# Reshaping a minibinder against lipoate--protein ligase

The target is a lipoate--protein ligase from the Asgard group, or possibly one domain of it.

Target sequence: MESIKVNTMKESTYKIPNGKLLKIKLWVEHGKIKRVMILGDFFLHPENTIVELEDHLAGKPLDEEILSSDIDSFLSESKATLIGADGSSIAKAILIASNLSES

The site lies mostly on strands. It includes target T13, K15, K20, L21 and K23, the stretch from G40 to H45 (with D41 and F42 in a loop), T81, I83 and the helical residue E47.

Starting binder, 78 residues: MSKETKEKDKKAWYARRQAIYLDLKKELNELKKMVPETPEEEEERKERMEELEEQIRDFKEDDWEKDFEIFFRLLDDD

Computed backbone of the complex, before any changes:
């Protein structure tokens, strides 16, 4: 089945103050995250947690406070260790990406 | 936590650092190829290039091995 949609990927690079650099690749549908890829110079253990987090975020609203709280809760429940970034910084980078391709 | 898991995490972290470094270099190269239309655009281009060059320099001079040792010790505490 062929897609008629043009590439709708949004991208941001966000330098966390006193922290690491994040790169977000974001696909949005109806004001919600369709898909997100979270890249950056952060440390995350276990390694697979990032894929699980990306999957978890699909369908979430593009709301910085909701995303920040949701990401922190996900990492805590997964017993994951994240260094160099946090839920608020990842949420901020996602929101920056969501705003960049508005036309 | 197993030694094999720690080693996999070390490699993943290093790979993520390299990806960001390449992204910074890509942006700098894009700016070098720009043809600004006004003196104001040229000034903005130069300022952004200087910022990127500083970030790239910081990345290359960063003591990431020290940061890695610190982060790894935090994992052992848990």
């Amino acid at each position: 089945m062929e897609s008629i949609k043009v590439n709708t990927m949004k991208e941001s690079t966000y330098k966390i103050p006193n922290g690491k650099l994040l790169k977000i690749k974001l696909w949005v549908e109806h004001g919600k995250i369709k898909r997100v890829m979270i890249l950056g110079d952060f440390f995350l253990h276990p390694e697979n947690t990032i894929v699980e987090l990306e999957d978890h975020l699909a369908g979430k609203p593009l709301d910085e406070e909701i995303l920040s709280s949701d990401i922190d809760s996900f990492l805590s429940e997964s017993k994951a260790t994240l260094i160099g970034a946090d839920g608020s910084s990842i949420a901020k980078a996602i929101l920056i990406a969501s705003n960049l391709s508005e036309s | 936590m197993s030694k094999e898991t720690k080693e996999k995490d070390k490699k993943a972290w290093y790979a993520r650092r390299q990806a960001i470094y390449l992204d910074l270099k890509k942006e700098l190269n894009e700016l070098k190829k720009m043809v600004p239309e006004t003196p104001e655009e040229e000034e903005e281009r130069k300022e952004r290039m200087e910022e990127l060059e500083e970030q790239i320099r910081d990345f290359k001079e960063d003591d990431w091995e020290k940061d890695f040792e610190i982060f790894f010790r935090l994992l052992d505490d848990d």

All structures and changes in binding described here are predicted, not measured. Each variant is compared with the parent sequence, the best design so far, and its mutations are kept only if it improves on that parent.

## A19L+E51F

Q: The starting binder has no reliable pose, so contacts for its A19 (helix 1) and E51 (helix 2) are unknown. In which direction does A19L+E51F push predicted binding?

A: Sharply upward, and this becomes the parent sequence. Binder F51 rests against target T13, while binder L19 makes no lasting contact. Trading a charge for a ring may help seat helix 2, but neither mutation is tested alone.

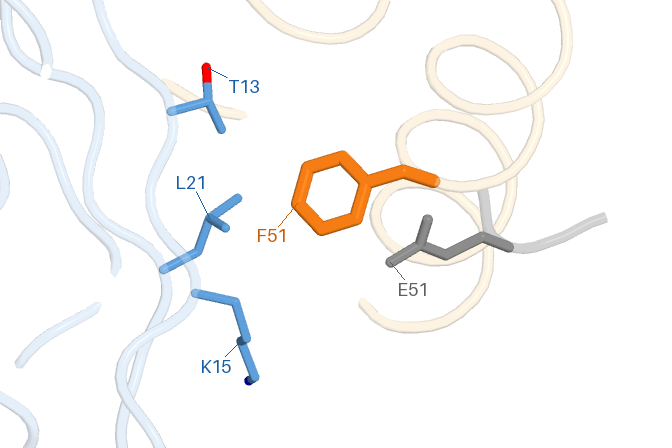
E51F near target T13, K15 and L21, with the old side chain gray, the new one orange and target residues blue. Each close-up shows one of several predicted models, with close polar atoms joined by dashes; a bond that most other predictions lack is treated as absent in the text.

## R17P+D23F+R48Q

Q: In helix 1, binder R17 forms a salt bridge with target D41, and binder D23 pairs with target K25 beside K23 and E11. Binder R48, in helix 2, has no regular partner. Does R17P+D23F+R48Q raise, lower or preserve predicted binding?

A: It lowers it greatly, leaving no reliable pose. Proline probably disrupts the helix, and the charges behind those salt bridges are gone.

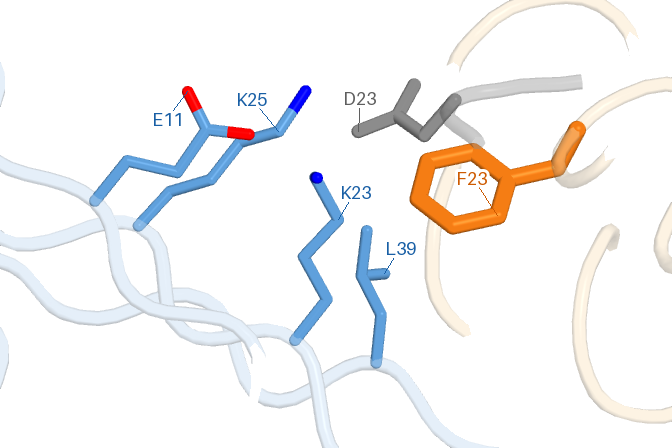
D23F laid onto the parent's pose, with target E11, K23, K25 and L39.

## W13Q

Q: Binder W13, in helix 1, lies against target D41, F42 and F43, hydrogen-bonding to the backbone of D41 and F42. Is W13Q harmful or helpful?

A: Helpful, by prediction, and it is carried forward. Binder Q13 touches target F43 and bonds to the L44 backbone. Binder R17 loses its salt bridge, but binder W64, F71 and L74 gain contacts with target F43, L44 and I83, respectively. The slimmer amide may let helix 3 settle closer.

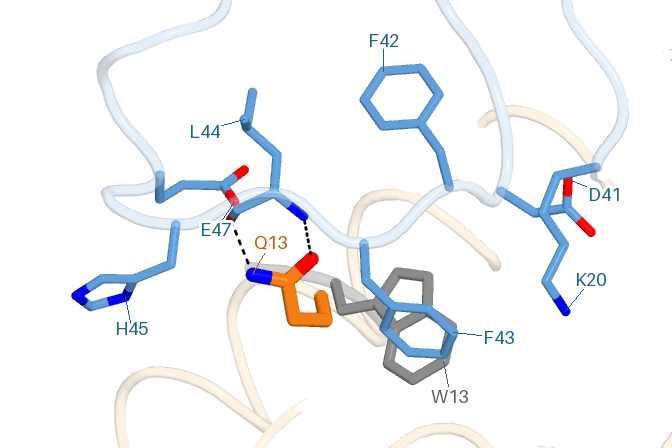
W13Q with target K20, D41 through H45, and E47.

## Q13E+F59L+F71N

Q: Binder Q13 bonds to target L44, binder F59 (helix 2) touches target D41, and binder F71 (helix 3) spans target F43, L44, H45, T81 and I83. Would ordering Q13E+F59L+F71N give us a better binder?

A: No, a far worse one is predicted, with no dependable pose. Replacing the broadly packed F71 ring with a small polar group is a plausible cause, though all three mutations may contribute.

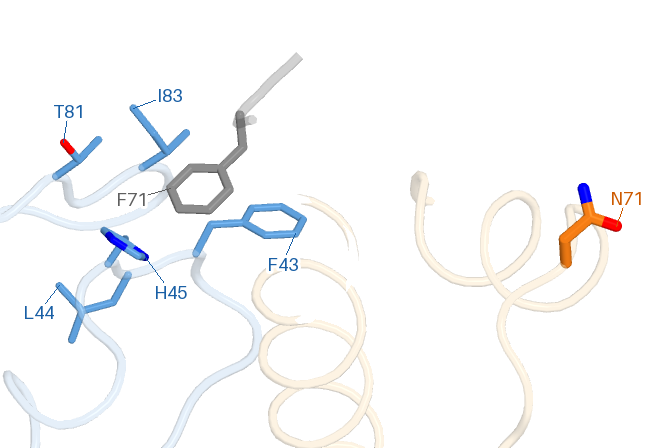
F71N laid onto the parent's pose, with target F43, L44, H45, T81 and I83.

## I20F

Q: Binder I20, in helix 1, nestles among target L21, K23, L39, G40 and D41. What is the expected affinity change for I20F?

A: A decrease. The ring reaches the same residues, but binder R16 loses contact with target G40. Phenylalanine is probably too bulky for this spot.

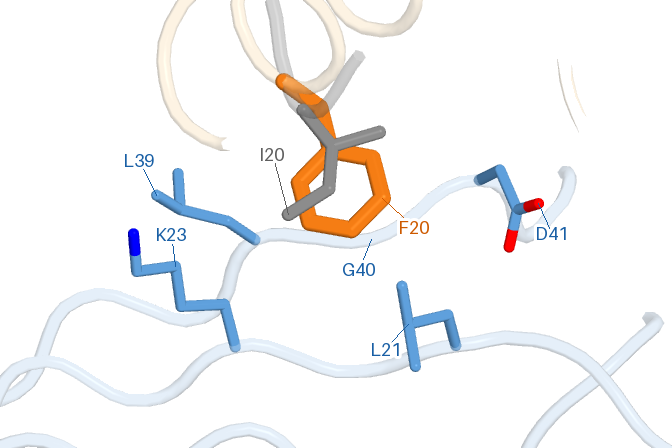
I20F among target L21, K23, L39, G40 and D41.

## F68L

Q: Binder F68, in helix 3, leans on target F43. Does F68L reduce affinity?

A: No, predicted affinity seems steady, and the parent sequence stays. Leucine still meets target F43, suggesting that a ring is unnecessary here. Binder D9 gains packing against target H45, and binder W64 bonds to the target's D41 backbone.

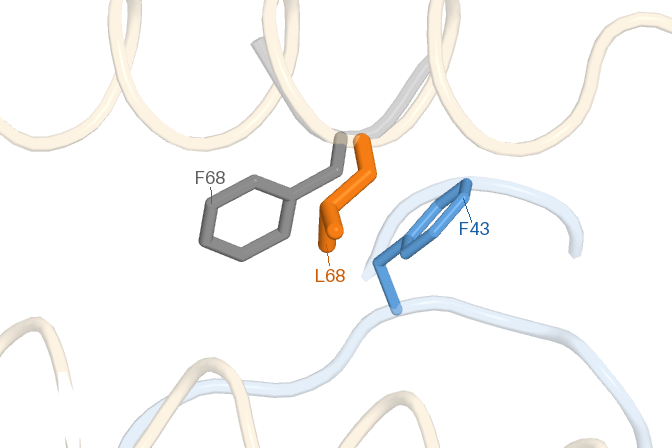
F68L beside target F43.

## Q55F

Q: Binder Q55, in helix 2, touches target L21. In which direction does Q55F push predicted binding?

A: Steeply downward. The phenylalanine keeps target L21 and adds K15, so the contacts do not explain the loss.

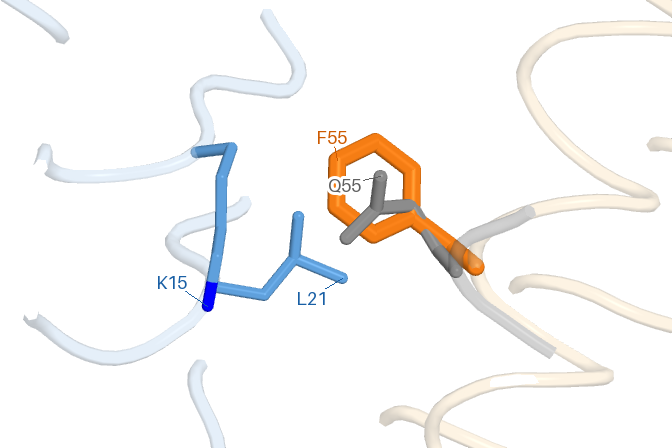
Q55F beside target K15 and L21.

## Q13H+L75Q

Q: Binder Q13 contacts target F43 and L44, while binder L75 (helix 3) covers target H45 and T81. Consider Q13H+L75Q. Does it raise, lower or preserve predicted binding?

A: It lowers it. Binder H13 bonds to the target's F42 backbone and binder Q75 to target T81, but binder W64 leaves target F43. The new hydrogen bonds may not repay poorer nonpolar packing.

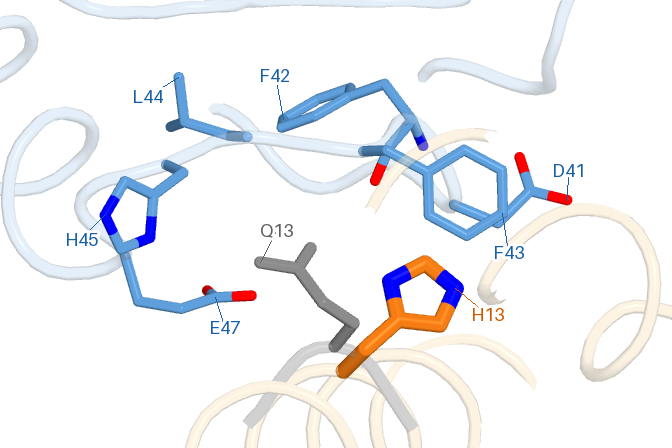
Q13H with target D41 through H45 and E47.

## D9F+I20F

Q: In helix 1, binder D9 hydrogen-bonds to target H45, and binder I20 sits by target L21, K23 and G40. Is D9F+I20F harmful or helpful?

A: Harmful, according to the prediction. Binder F9 lies against target H45, but binder F20 misses target K23, and binder Q13 and R16 lose their packing against target F43 and G40. Since I20F hurts alone, D9F need not be at fault.

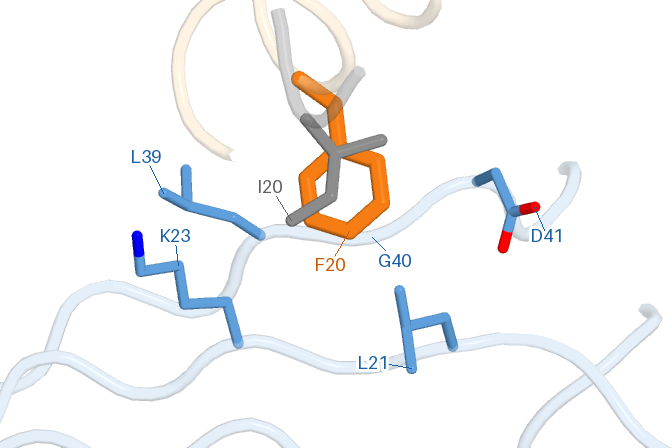
I20F with target L21, K23, L39, G40 and D41.

## W64F

Q: Binder W64, in helix 3, rests on target F43. Would ordering W64F give us a better binder?

A: No, a worse one is predicted. The smaller ring still touches target F43. It may cover less surface, but the contacts alone give no explanation.

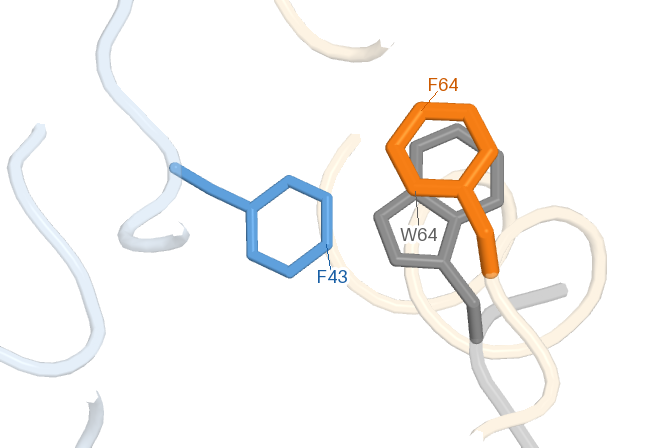
W64F beside target F43.

## D62Q

Q: Binder D62, in a loop, forms a salt bridge with target K20 but sits near the like charge of target D41. What is the expected affinity change for D62Q?

A: None to speak of, so it is not kept. Glutamine only grazes those residues. Losing an attraction and a repulsion together plausibly evens out.

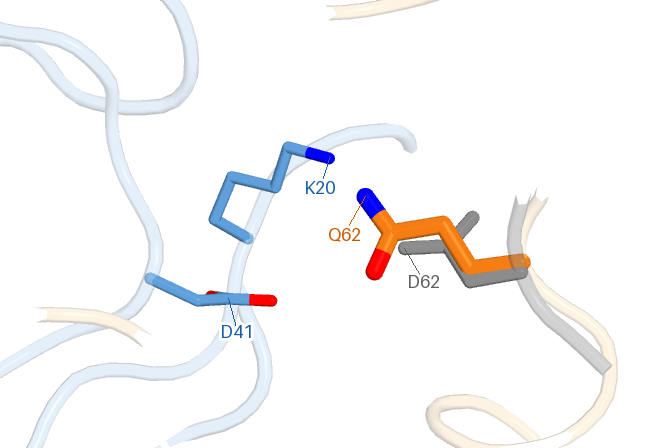
D62Q near target K20 and D41.

## I20F+D23S+W64F

Q: Binder I20 lies by target L21 and G40, binder D23 pairs with target K23 and K25, and binder W64 meets target F43. Does I20F+D23S+W64F reduce affinity?

A: Yes, predicted affinity falls steeply. The rings keep their predecessors' partners, while serine touches target K23 without any salt bridge. Binder R16 shifts from target G40 to E47. Two individually unfavorable mutations probably compound, perhaps worsened by the lost charge.

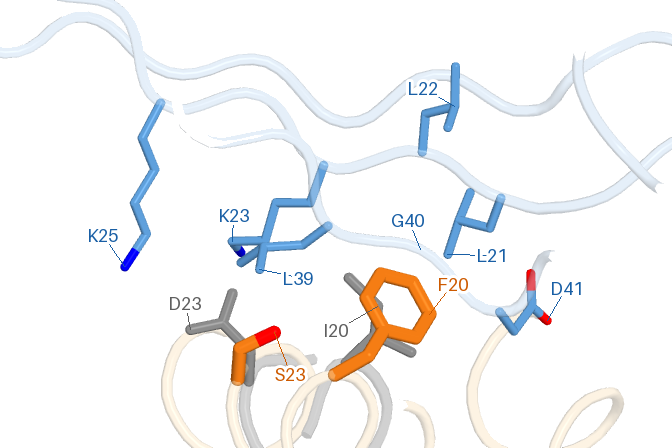
I20F and D23S with target L21, K23, K25, L39, G40 and D41.

## D67W+L74W+L75S

Q: In helix 3, binder D67 pairs with target K20 and touches F43, binder L74 meets target I83, and binder L75 covers target H45 and T81. In which direction does D67W+L74W+L75S push predicted binding?

A: Far downward, and no trustworthy pose emerges. A lost charge, crowding by the tryptophans and serine's meager packing could each contribute.

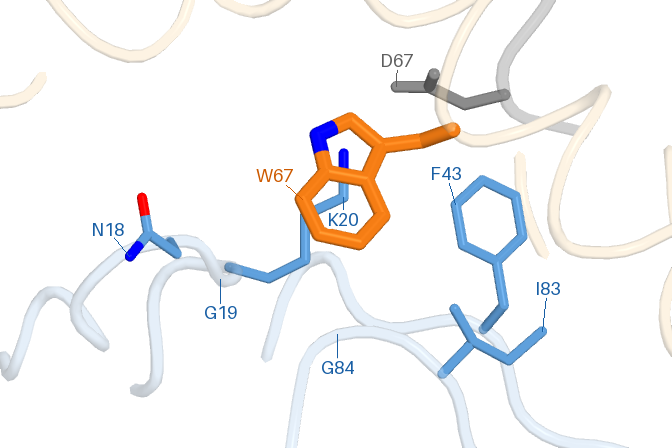
D67W laid onto the parent's pose, with target N18, G19, K20, F43, I83 and G84.

## E40K+W64F

Q: Binder E40, in helix 2, has no consistent target contact, while binder W64 touches target F43. Does E40K+W64F raise, lower or preserve predicted binding?

A: It lowers it. Binder K40 finds no partner, and binder F64 stays on target F43. The outcome resembles W64F alone, making that mutation the likelier cause.

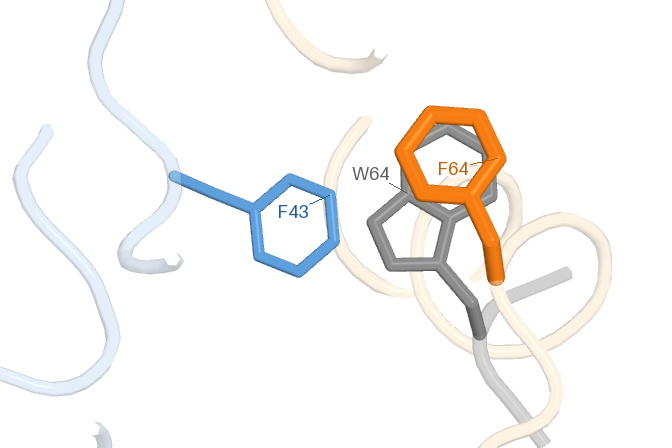
W64F next to target F43.

## L74I+L75Q

Q: Binder L74 lies against target I83, and binder L75 against target H45 and T81. Is L74I+L75Q harmful or helpful?

A: Harmful, as modelled. Binder I74 loses its hold on the target, binder Q75 keeps only target H45, and binder W64 leaves target F43. Helix 3 appears to loosen, which a regained salt bridge from binder R17 to target D41 does not offset.

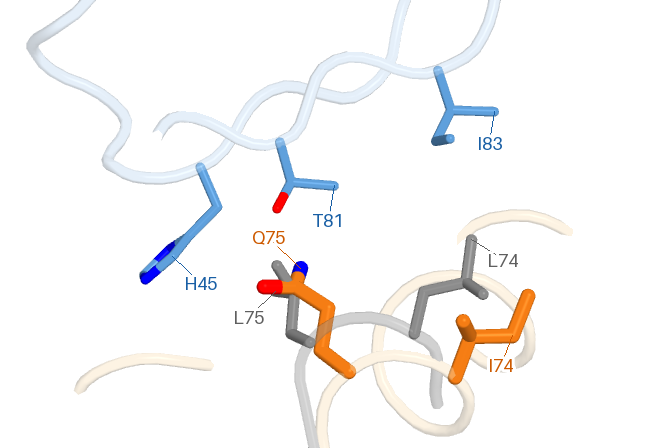
L74I and L75Q with target H45, T81 and I83.

## D9N+Q13E

Q: Binder D9 hydrogen-bonds to target H45, and binder Q13 to the target's L44 backbone. Would ordering D9N+Q13E give us a better binder?

A: No, the prediction is far worse. Binder N9 moves to target E47, and binder E13 touches target F43 without a backbone bond. Charged glutamate cannot donate a hydrogen bond and may be repelled by target D41, though its effect is not isolated.

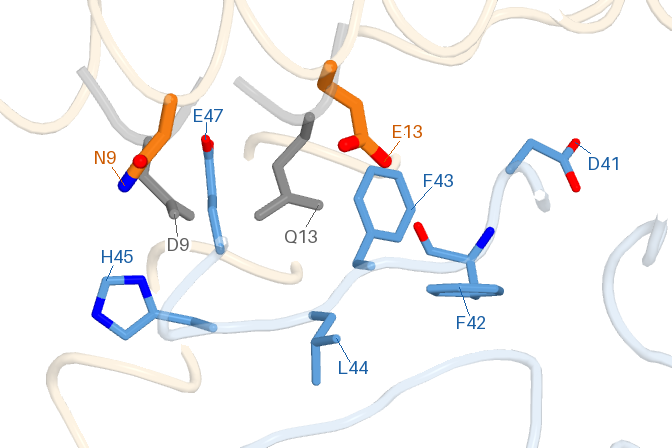
D9N and Q13E with target D41 through H45 and E47.

## L75V+D78Q

Q: Binder L75 covers target H45 and T81, while the binder's terminal D78 has no settled partner. What is the expected affinity change for L75V+D78Q?

A: An increase, and both mutations join the parent sequence. Valine keeps leucine's contacts, and binder Q78 hydrogen-bonds to target T81, although binder D23 and E27 lose salt bridges to target K25 and K23, respectively. Adding a polar contact while retaining nonpolar packing may explain the gain, but the credit cannot be divided.

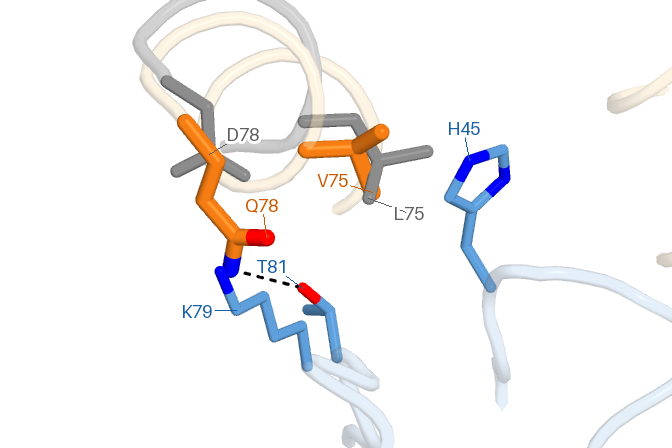
L75V and D78Q with target H45, K79 and T81.

## D9F+D67E+F68L

Q: Binder D9 now only brushes target L44 and H45. Binder D67 pairs with target K20 and, like binder F68, touches target F43. Does D9F+D67E+F68L reduce affinity?

A: No, predicted affinity rises, and all three are carried forward. Binder F9 packs against target L44 and E47, while binder E67 and L68 preserve the earlier contacts. Binder Q13 switches its backbone bonding to target D41 and F42, and binder R16 pairs with target E47. The new ring may steady helix 1, though this variant does not isolate it.

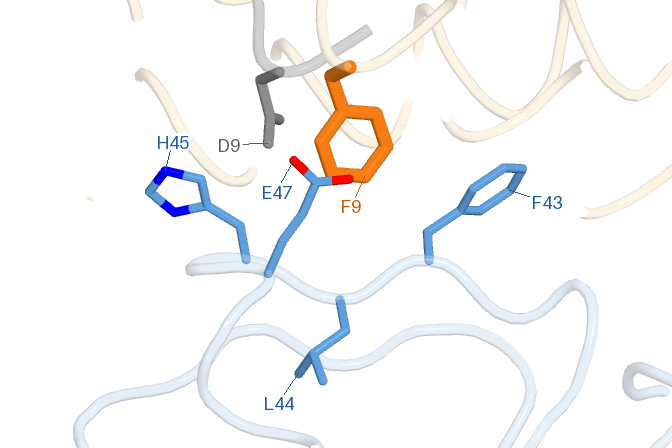
D9F with target F43, L44, H45 and E47.

## K8R+I20F

Q: In helix 1, binder K8 makes no lasting contact, and binder I20 touches target G40 and D41. In which direction does K8R+I20F push predicted binding?

A: Strongly downward. Binder R8 remains unengaged, while binder F20 reaches target L21, K23, L39 and G40 but leaves D41. Binder Q13 loses its bond to target D41, and binder R16 its salt bridge to target E47. Again, the ring probably displaces its helix neighbors.

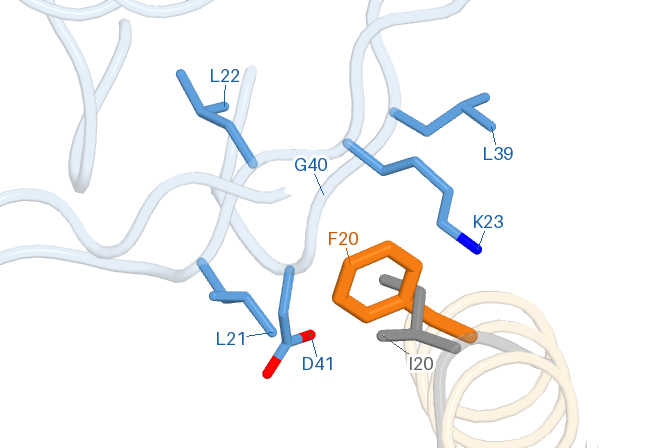
I20F with target L21, L22, K23, L39, G40 and D41.

## What this target wants from a binder

The best design is D9F+W13Q+A19L+E51F+D67E+F68L+L75V+D78Q. It has a confidently modelled interface and is predicted to bind far better than the start.

Final sequence: MSKETKEKFKKAQYARRQLIYLDLKKELNELKKMVPETPEEEEERKERMEFLEEQIRDFKEDDWEKELEIFFRLVDDQ

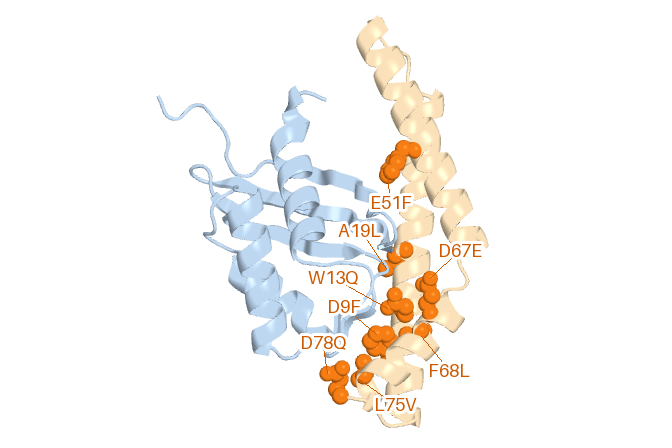
The final complex, with the target pale blue, the binder pale orange and side chains that differ from the start as orange spheres.

The predictions favor nonpolar cover over target F43, L44, H45, T81 and I83. Binder F71 spans this patch, flanked by F9, L68, L74 and V75. Along binder helix 2, F51, Q55 and F59 cover target T13, K15 and L21.

Near target G40 to F42, the predictions favor moderate size: a neutral glutamine that bonds to backbone at binder position 13, and isoleucine at 20. Complementary charges surround these contacts, with binder R16 and R17 facing target E47 and D41, binder D23 facing target K23, and binder D62 and E67 facing target K20, although the charge at 62 appears dispensable.

The clearest things to avoid, each predicted to hurt alone, are phenylalanines at binder positions 20, 55 and 64. Evidence from combined mutations also argues against proline in helix 1, glutamate at 13, and polar residues at 71 or 75.